The target is tumor necrosis factor alpha-induced protein 8-like protein 2 from Clupeocephala.

Target sequence: MDVFSSKDMALKAQKKILSSMANRSSVQMFIDDTTSEIMDELYRVSKEYTGNKAVAQKVIKNMIKIAVKIGVLYRNHRFSEEELKIAQDFKKKLHQGAMTAISFYEVDFTFDKAVMSELLNSCRDLLINLVNTHLTAKSHDRINHVFNHYSDPQLLTKLYDPNGPFKPNLTKICTGLNKLIEDGTI

Starting minibinder: GVSPKEMLALRLYLREKLPKDDHKRFIEAIKDPKSQEFKEVLEEIKASGVATKPLILSIIDRLLAEFN

The two are predicted to dock like this:
């Protein structure tokens, strides 16, 4: 069947990025197993929604590259005090977004595509501001590509449709998000 | 009344503040927000003192007022 693994993709991207950023940190996975499982489900949703395996792989690849690059900058103390405040705001917004995603899953008739899209757009904008002086325009394009894809109200509507094909994927995504909240990762 | 955004704020706040079992009761009760069970859950949450933010207390009070 489809043999996509976000964990394998993350390992390859991590090695390449660490090498290219002249980073002397010891190699440690920047993307944990729970996050990898969520990304696998996001891949499956994107693949089915678009009908295009290559498009879905690109979205997840961009997400992984951004996560690893930010992790490298953070662990190497490359962020100023002002940028660390932006990073804190991003973490707070991501936490709010995760809690909102779970809440809409738990009480399906309350789902609001505009609220979810607005939260994702806010995360996108904070993340671009965080990396503005550190990463290239290519990385900004990657951030926009990822967040604009998942903030699409039609994608979100199909994802949250309680009678739709994505209910099992949404269940696994929300289970993973809850684990990340409980362990303090987000 | 209570707007959808205010309901979301209440749900997110209570997710962080309530013990796990109490939050599960709240989630089941809010599925029928006109029910007596939802009223009772709101009353218990208020009496417990777990909600301390004025905005959250205001939302709870307005929801309870809908039952009178």
């Amino acid at each position: 069947m489809d043999v996509f693994s976000s964990k394998d993709m993350a390992l390859k991207a991590q090695k390449k990025i660490l090498s290219s950023m002249a980073n002397r940190s010891s190699v440690q996975m920047f993307i944990d197993d729970t996050t990898s499982e969520i990304m696998d489900e996001l891949y499956r949703v994107s693949k089915e929604y678009t009908g295009n395996k290559a498009v879905a792989q690109k979205v997840i690849k961009n997400m992984i590259k951004i996560a690893v690059k930010i992790g490298v900058l953070y662990r190497n103390h490359r962020f100023s005090e002002e940028e660390l405040k932006i990073a804190q705001d991003f973490k707070k917004k991501l936490h709010q977004g995760a809690m909102t995603a779970i809440s809409f899953y738990e009480v399906d008739f309350t789902f609001d595509k505009a609220v979810m899209s607005e939260l994702l757009n806010s995360c996108r904008d904070l993340l671009i501001n965080l990396v503005n002086t550190h990463l290239t325009a290519k990385s900004h394009d990657r951030i926009n590509h990822v967040f604009n894809h998942y903030s699409d109200p039609q994608l979100l509507t199909k994802l949250y449709d309680p009678n739709g094909p994505f209910k099992p994927n949404l269940t696994k995504i929300c289970t993973g998000l809850n684990k990340l909240i409980e362990d303090g990762t987000i | 009344g209570v707007s959808p955004k205010e309901m979301l704020a209440l749900r997110l706040y209570l997710r962080e503040k309530l013990p796990k079992d109490d939050h599960k009761r709240f989630i089941e009760a809010i599925k029928d927000p006109k029910s007596q069970e939802f009223k009772e859950v709101l009353e218990e949450i208020k009496a417990s003192g777990v909600a301390t933010k004025p905005l959250i207390l205001s939302i709870i009070d307005r929801l309870l007022a809908e039952f009178n």

All structures and binding effects here are computed rather than measured, and may be mistaken.

## Variant 1

Problem: Binder Leu12, in helix 1, rests against target Met99, and binder Ile30, in helix 2, against target Val107. What follows from p.Leu12Arg with p.Ile30Val?

Solution: Predicted affinity decreases sharply from the starting design, which remains the running best. No reliable bound structure emerges. A charge beside Met99 and a shorter side chain at Val107 may both undermine hydrophobic packing.

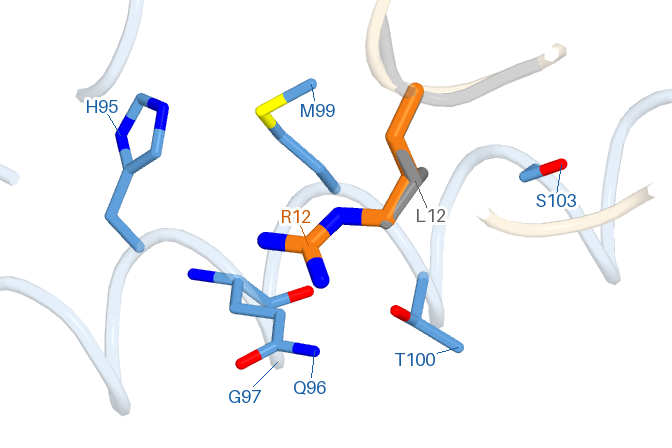
Mutation p.Leu12Arg is overlaid on the earlier pose, with the old side chain gray, the new one orange and target residues, including Met99 and Thr100, blue. Each close-up shows one of several predicted models, with close polar atoms joined by dashes; the text goes by what most predictions agree on, which may be fewer bonds.

## Variant 2

Problem: In binder helix 1, Leu8 contacts target Thr100 and Phe104. Binder Arg15 lies along target Met99 and Ile102, forms a salt bridge with Glu106 and hydrogen-bonds to Asn178. How do p.Leu8Phe and p.Arg15Met fare?

Solution: The pair is predicted to impair binding severely, and the binder's position becomes uncertain. Methionine cannot supply arginine's salt bridge, and phenylalanine may fit poorly in leucine's place.

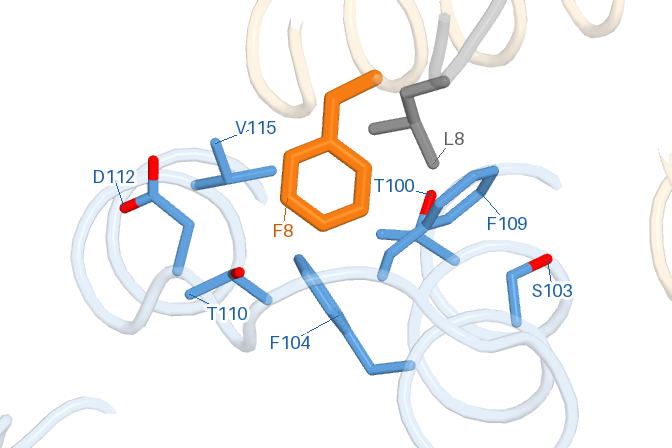
Mutation p.Leu8Phe is shown near target Thr100, Phe104 and Thr110.

## Variant 3

Problem: Binder Arg11, in helix 1, hydrogen-bonds to target Ser103 and Thr110 and leans on the latter. Binder Ile27, in helix 2, meets target Val107. What is the effect of p.Arg11Met with p.Ile27Gly?

Solution: This variant is expected to be a weaker binder, and its contacts cannot be assigned. Methionine lacks arginine's hydrogen-bond donors, while glycine removes a packing side chain and tends to loosen helices. Either could be responsible.

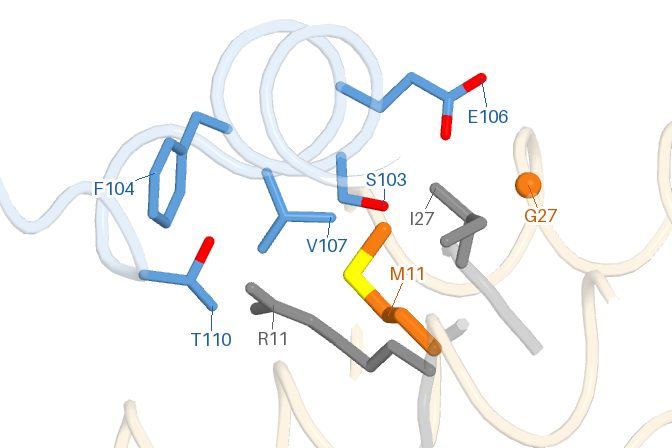
Mutations p.Arg11Met and p.Ile27Gly appear with target Ser103, Val107 and Thr110.

## Variant 4

Problem: Suppose p.Leu8Met replaces the leucine at target Thr100 and Phe104, and p.Arg15Asn replaces the partner of target Glu106. How does the design respond?

Solution: The calculation strongly disfavors it and finds no dependable placement. Short, neutral asparagine probably cannot span arginine's contacts, and flexible methionine may pack less snugly than branched leucine.

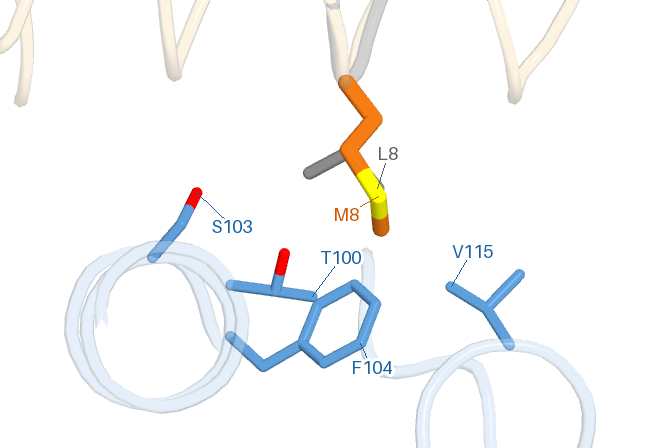
Mutation p.Leu8Met is superimposed on the earlier pose near target Thr100 and Phe104.

## Variant 5

Problem: Binder Arg11 bonds to target Ser103 and Thr110, whereas binder Lys31, in helix 2, only grazes target Glu106, Val107 and Phe109. What do p.Arg11Val and p.Lys31Ile do?

Solution: They are predicted to be tolerated, with little net change, and are not carried forward. Val11 meets target Val107, while Ile31 stays peripheral. Binder Met7 gains contact with target Phe109, binder Leu8 shifts from target Thr100 to Thr110, and binder Arg15 bonds to target Ser103 instead of Asn178. Binder Glu16 loses its bond to target His95. New packing may roughly offset the lost hydrogen bonds.

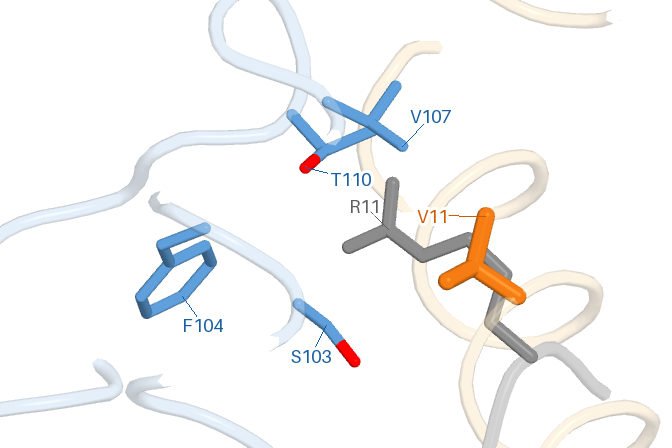
Mutation p.Arg11Val is shown with target Ser103, Val107 and Thr110.

## Variant 6

Problem: Binder Glu16, in helix 1, hydrogen-bonds to target His95 and touches Met99, while binder Leu8 sits against target Thr100 and Phe104. What comes of p.Leu8Gln with p.Glu16Leu?

Solution: The combination is predicted to be very damaging, leaving the bound arrangement unresolved. Plausible causes are a polar amide beside the Phe104 ring and the inability of Leu16's side chain to hydrogen-bond.

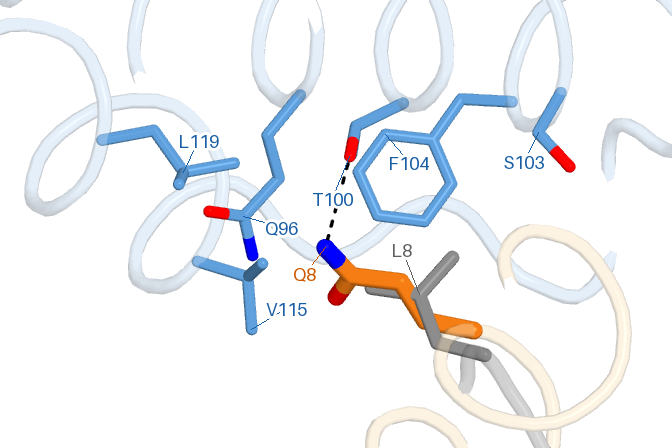
Mutation p.Leu8Gln appears among target Thr100, Phe104 and Val115.

## Variant 7

Problem: Binder Lys20, in helix 2, just reaches target Glu182. What happens when p.Lys20Tyr accompanies p.Leu8Tyr, at the contact with target Thr100 and Phe104?

Solution: A much weaker binder is expected, with no trustworthy model of the complex. Tyrosine may be too bulky at position 8, and at position 20 it removes a positive charge near an acidic residue.

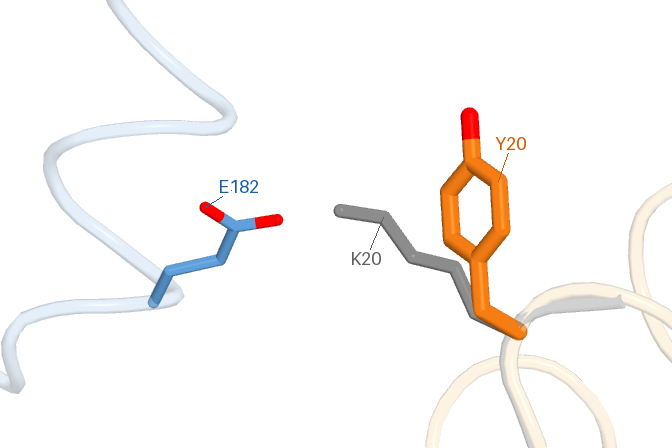
Mutation p.Lys20Tyr is laid over the earlier pose beside target Glu182.

## Variant 8

Problem: The binder's loop residues Asp32 and Thr52 make no lasting contact with the target. Do p.Asp32Asn and p.Thr52Asn matter?

Solution: Predicted affinity is essentially unchanged, and the starting design stays the running best. Neither asparagine engages the target, so these polar exchanges probably leave the interface undisturbed.

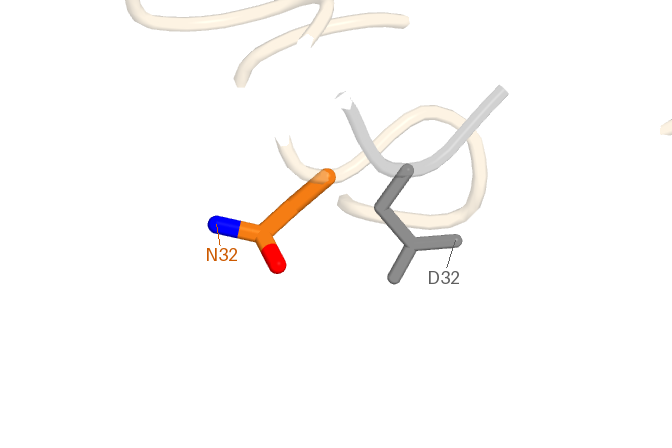
Mutation p.Asp32Asn is shown with no target residue near enough to draw.

## Variant 9

Problem: Binder Arg15 and Glu16 both touch target Met99, and their polar partners include target Glu106 and His95, respectively. How do two aromatic replacements, p.Arg15Tyr and p.Glu16Phe, compare?

Solution: They are heavily disfavored by the calculation, which cannot settle on a binding mode. Rings can pack against methionine, but here they probably cannot make up for the salt bridge and the His95 bond.

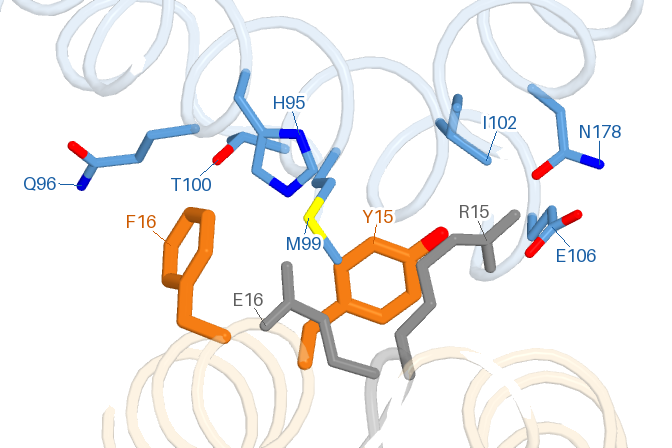
Mutations p.Arg15Tyr and p.Glu16Phe appear with target His95, Met99 and Glu106.

## Variant 10

Problem: Together, p.Leu8Lys and p.Arg15Phe add a positive charge at the contact with target Phe104 and remove one opposite target Glu106. What is the result?

Solution: Predicted affinity decreases steeply, and the binder cannot be placed reliably. The charge has probably moved from a site that complements it to one that prefers hydrocarbon.

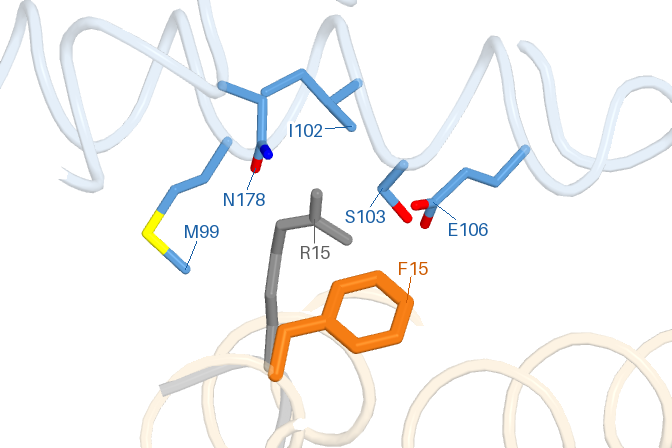
Mutation p.Arg15Phe is overlaid on the earlier pose near target Met99, Ile102 and Glu106.

## Variant 11

Problem: Binder Arg11 hydrogen-bonds to target Ser103 and Thr110, and binder Asp32 has no steady target partner. How does p.Arg11Ile with p.Asp32Asn perform?

Solution: The pair is predicted to improve binding, and this variant becomes the running best. Ile11 packs against target Val107, while Asn32 stays unengaged. Binder Met7 gains target Phe109, although binder Leu8 and Arg15 lose target Thr100 and Asn178, respectively. Since p.Asp32Asn is part of the neutral variant 8, hydrophobic packing by Ile11 is the likelier cause. Valine makes the same contact without a net gain in variant 5, so size or the accompanying mutation may matter.

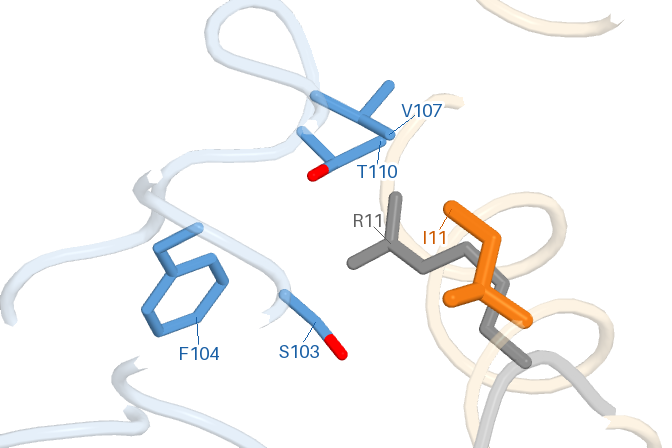
Mutation p.Arg11Ile is shown with target Ser103, Val107 and Thr110.

## Variant 12

Problem: In the new running best, Glu16 still contacts target His95 and Met99, and binder Ile30 contacts target Val107. What do p.Glu16Thr and p.Ile30Asp bring?

Solution: They are predicted to be highly damaging, and no credible bound structure results. Threonine may be too short to reach His95, while aspartate would put a charge against nonpolar Val107.

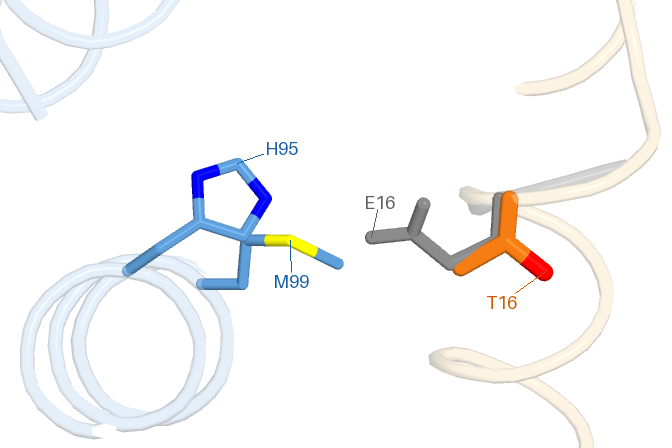
Mutation p.Glu16Thr is superimposed on the earlier pose beside target His95 and Met99.

## Variant 13

Problem: Binder Arg15 now lies against target Met99 and pairs with Glu106, while binder Ile27 touches target Glu106 and Val107. What follows from p.Arg15His and p.Ile27Val?

Solution: Predicted affinity decreases. His15 keeps the Met99 contact but forms no salt bridge, and Val27 keeps Glu106 but misses Val107. Both replacements appear to lack reach, and histidine is also mostly uncharged.

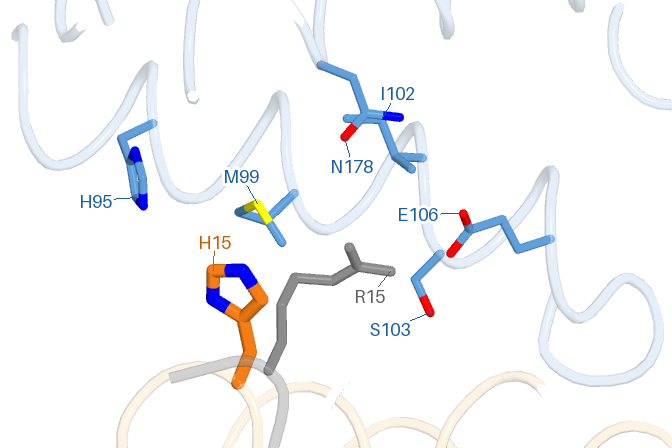
Mutation p.Arg15His appears with target Met99, Ile102 and Glu106.

## Variant 14

Problem: In binder helix 1, Pro4 brushes target Phe109 and Thr110, and binder Leu14 has no persistent target contact. How do p.Pro4Lys and p.Leu14Met fare?

Solution: They are predicted to be advantageous, and both join the running best. Lys4 lies against target Thr110 and hydrogen-bonds to the backbone of target Phe111, while Met14 stays off the interface. Lysine's reach toward this target loop may explain the gain, though neither mutation is tested alone.

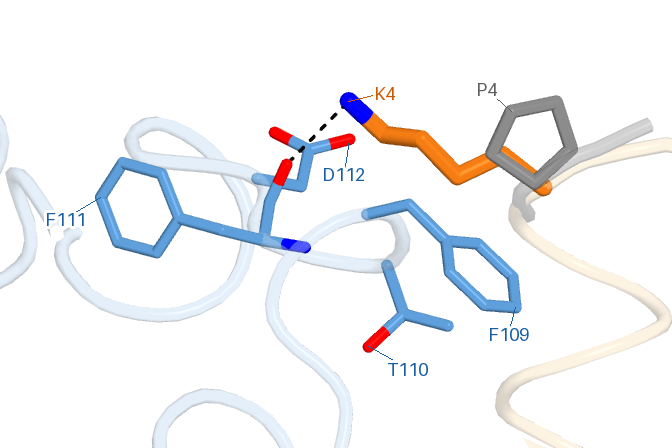
Mutation p.Pro4Lys is shown beside target Phe109, Thr110 and Phe111.

## Variant 15

Problem: Binder Met7, in helix 1, rests on target Phe109, and binder Leu12 on target Met99. What is the effect of p.Met7Leu with p.Leu12Ser?

Solution: This variant is expected to be a far weaker binder. Leu7 only skims Phe109, and Ser12 hardly reaches target Met99 and Ser103. Thinning two hydrophobic contacts apparently outweighs a new one between binder Leu8 and target Thr110.

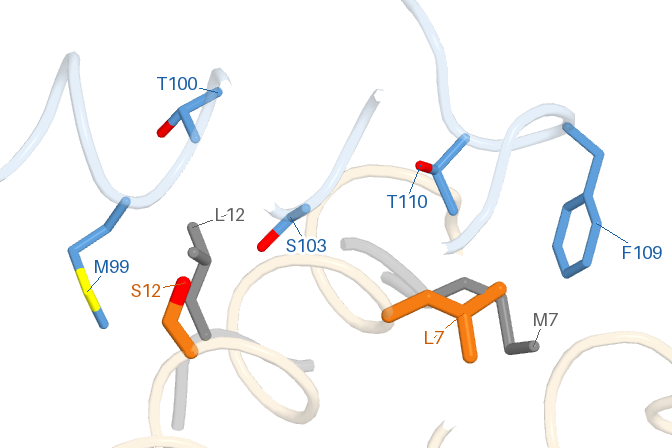
Mutations p.Leu12Ser and p.Met7Leu appear with target Met99, Ser103 and Phe109.

## Variant 16

Problem: Binder Ile11 contacts target Val107, and binder His23, in helix 2, lightly touches target Glu106. What happens with p.Ile11Ala and p.His23Asn?

Solution: The pair is predicted to impair binding. Neither new residue holds a target contact, and binder Ile27 also loses Val107. Alanine is probably too small to cover this nonpolar spot, though Asn23 may contribute.

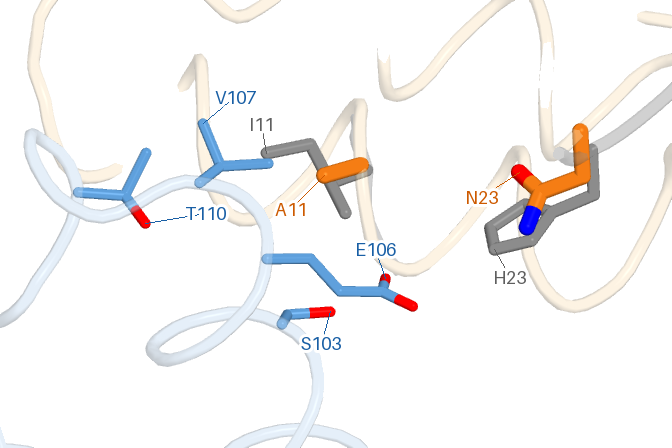
Mutations p.Ile11Ala and p.His23Asn are shown near target Glu106 and Val107.

## Variant 17

Problem: Binder His23 sits at the edge of target Glu106, while binder Arg62, in helix 4, has no stable target contact. How does the design respond to p.His23Tyr and p.Arg62Gln?

Solution: The variant is disfavored by the calculation. Tyr23 gains a hydrogen bond to Glu106, but binder Ile27 loses target Val107. The bond may not repay the lost packing, and the contacts reveal nothing about Gln62, which stays unengaged.

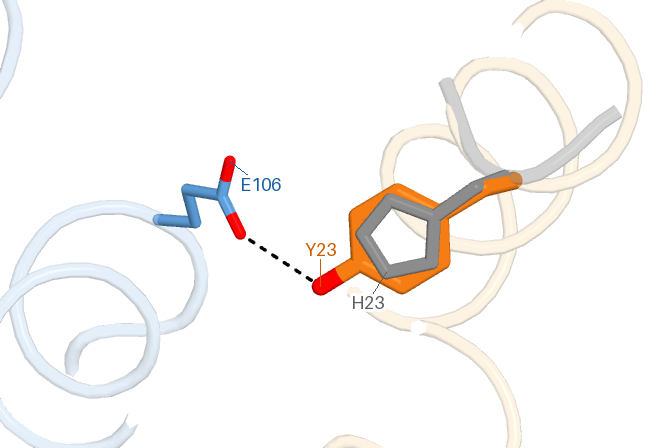
Mutation p.His23Tyr appears beside target Glu106.

## Variant 18

Problem: Binder Lys5, in helix 1, makes only glancing contact with target Asp112, as binder His23 does with target Glu106. What comes of p.Lys5His and p.His23Leu?

Solution: Predicted affinity increases, and both mutations enter the running best. His5 hydrogen-bonds to Asp112, while Leu23 has no steady target partner. The less flexible histidine may hold that bond better than lysine, although leucine could also help by stabilizing helix 2.

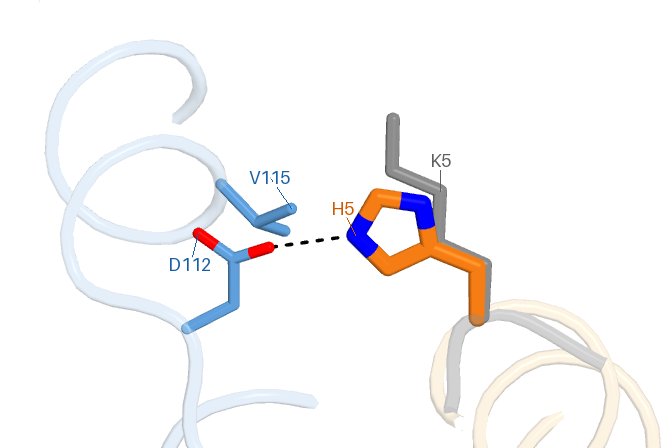
Mutation p.Lys5His is shown with target Asp112 and Val115.

## The resulting design

Variant 18 is the best overall and is expected to be a much stronger binder than the start, with a confidently modelled interface. It carries p.Pro4Lys, p.Lys5His, p.Arg11Ile, p.Leu14Met, p.His23Leu and p.Asp32Asn.

Final sequence: GVSKHEMLALILYMREKLPKDDLKRFIEAIKNPKSQEFKEVLEEIKASGVATKPLILSIIDRLLAEFN

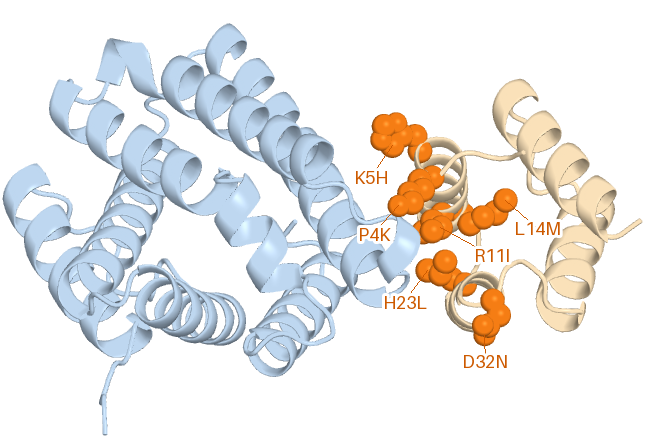
The whole final complex shows the target in pale blue and the binder in pale orange, with side chains changed from the start as orange spheres.

The predictions favor a hydrophobic face on binder helix 1: Met7 on target Phe109, Leu8 on target Phe104, Ile11 on target Val107 and Leu12 on target Met99. Binder Ile27, Ile30 and Pro33 extend the packing to target Glu106, Val107 and Phe109, respectively.

Around that face, they favor polar side chains that reach specific partners. Binder Arg15 supplies length and positive charge, covering target Met99 and Ile102 while bonding to Ser103 and pairing with Glu106. Binder Glu16 and His5 hydrogen-bond to target His95 and Asp112, and binder Lys20 forms a salt bridge with target Glu182. Binder Lys4 is retained, but its earlier contacts are not evident in the final model.

The calculation disfavors every variant that replaces binder Leu8, Leu12, Arg15 or Glu16, shortens Ile27, puts alanine at position 11 or puts a charge at position 30. Because the mutations come in pairs, individual blame remains an inference. Overall, the predictions favor preserving these central residues, keeping charges off the nonpolar contacts, covering target Val107 with isoleucine and adding hydrogen bonds toward the target loop around Asp112.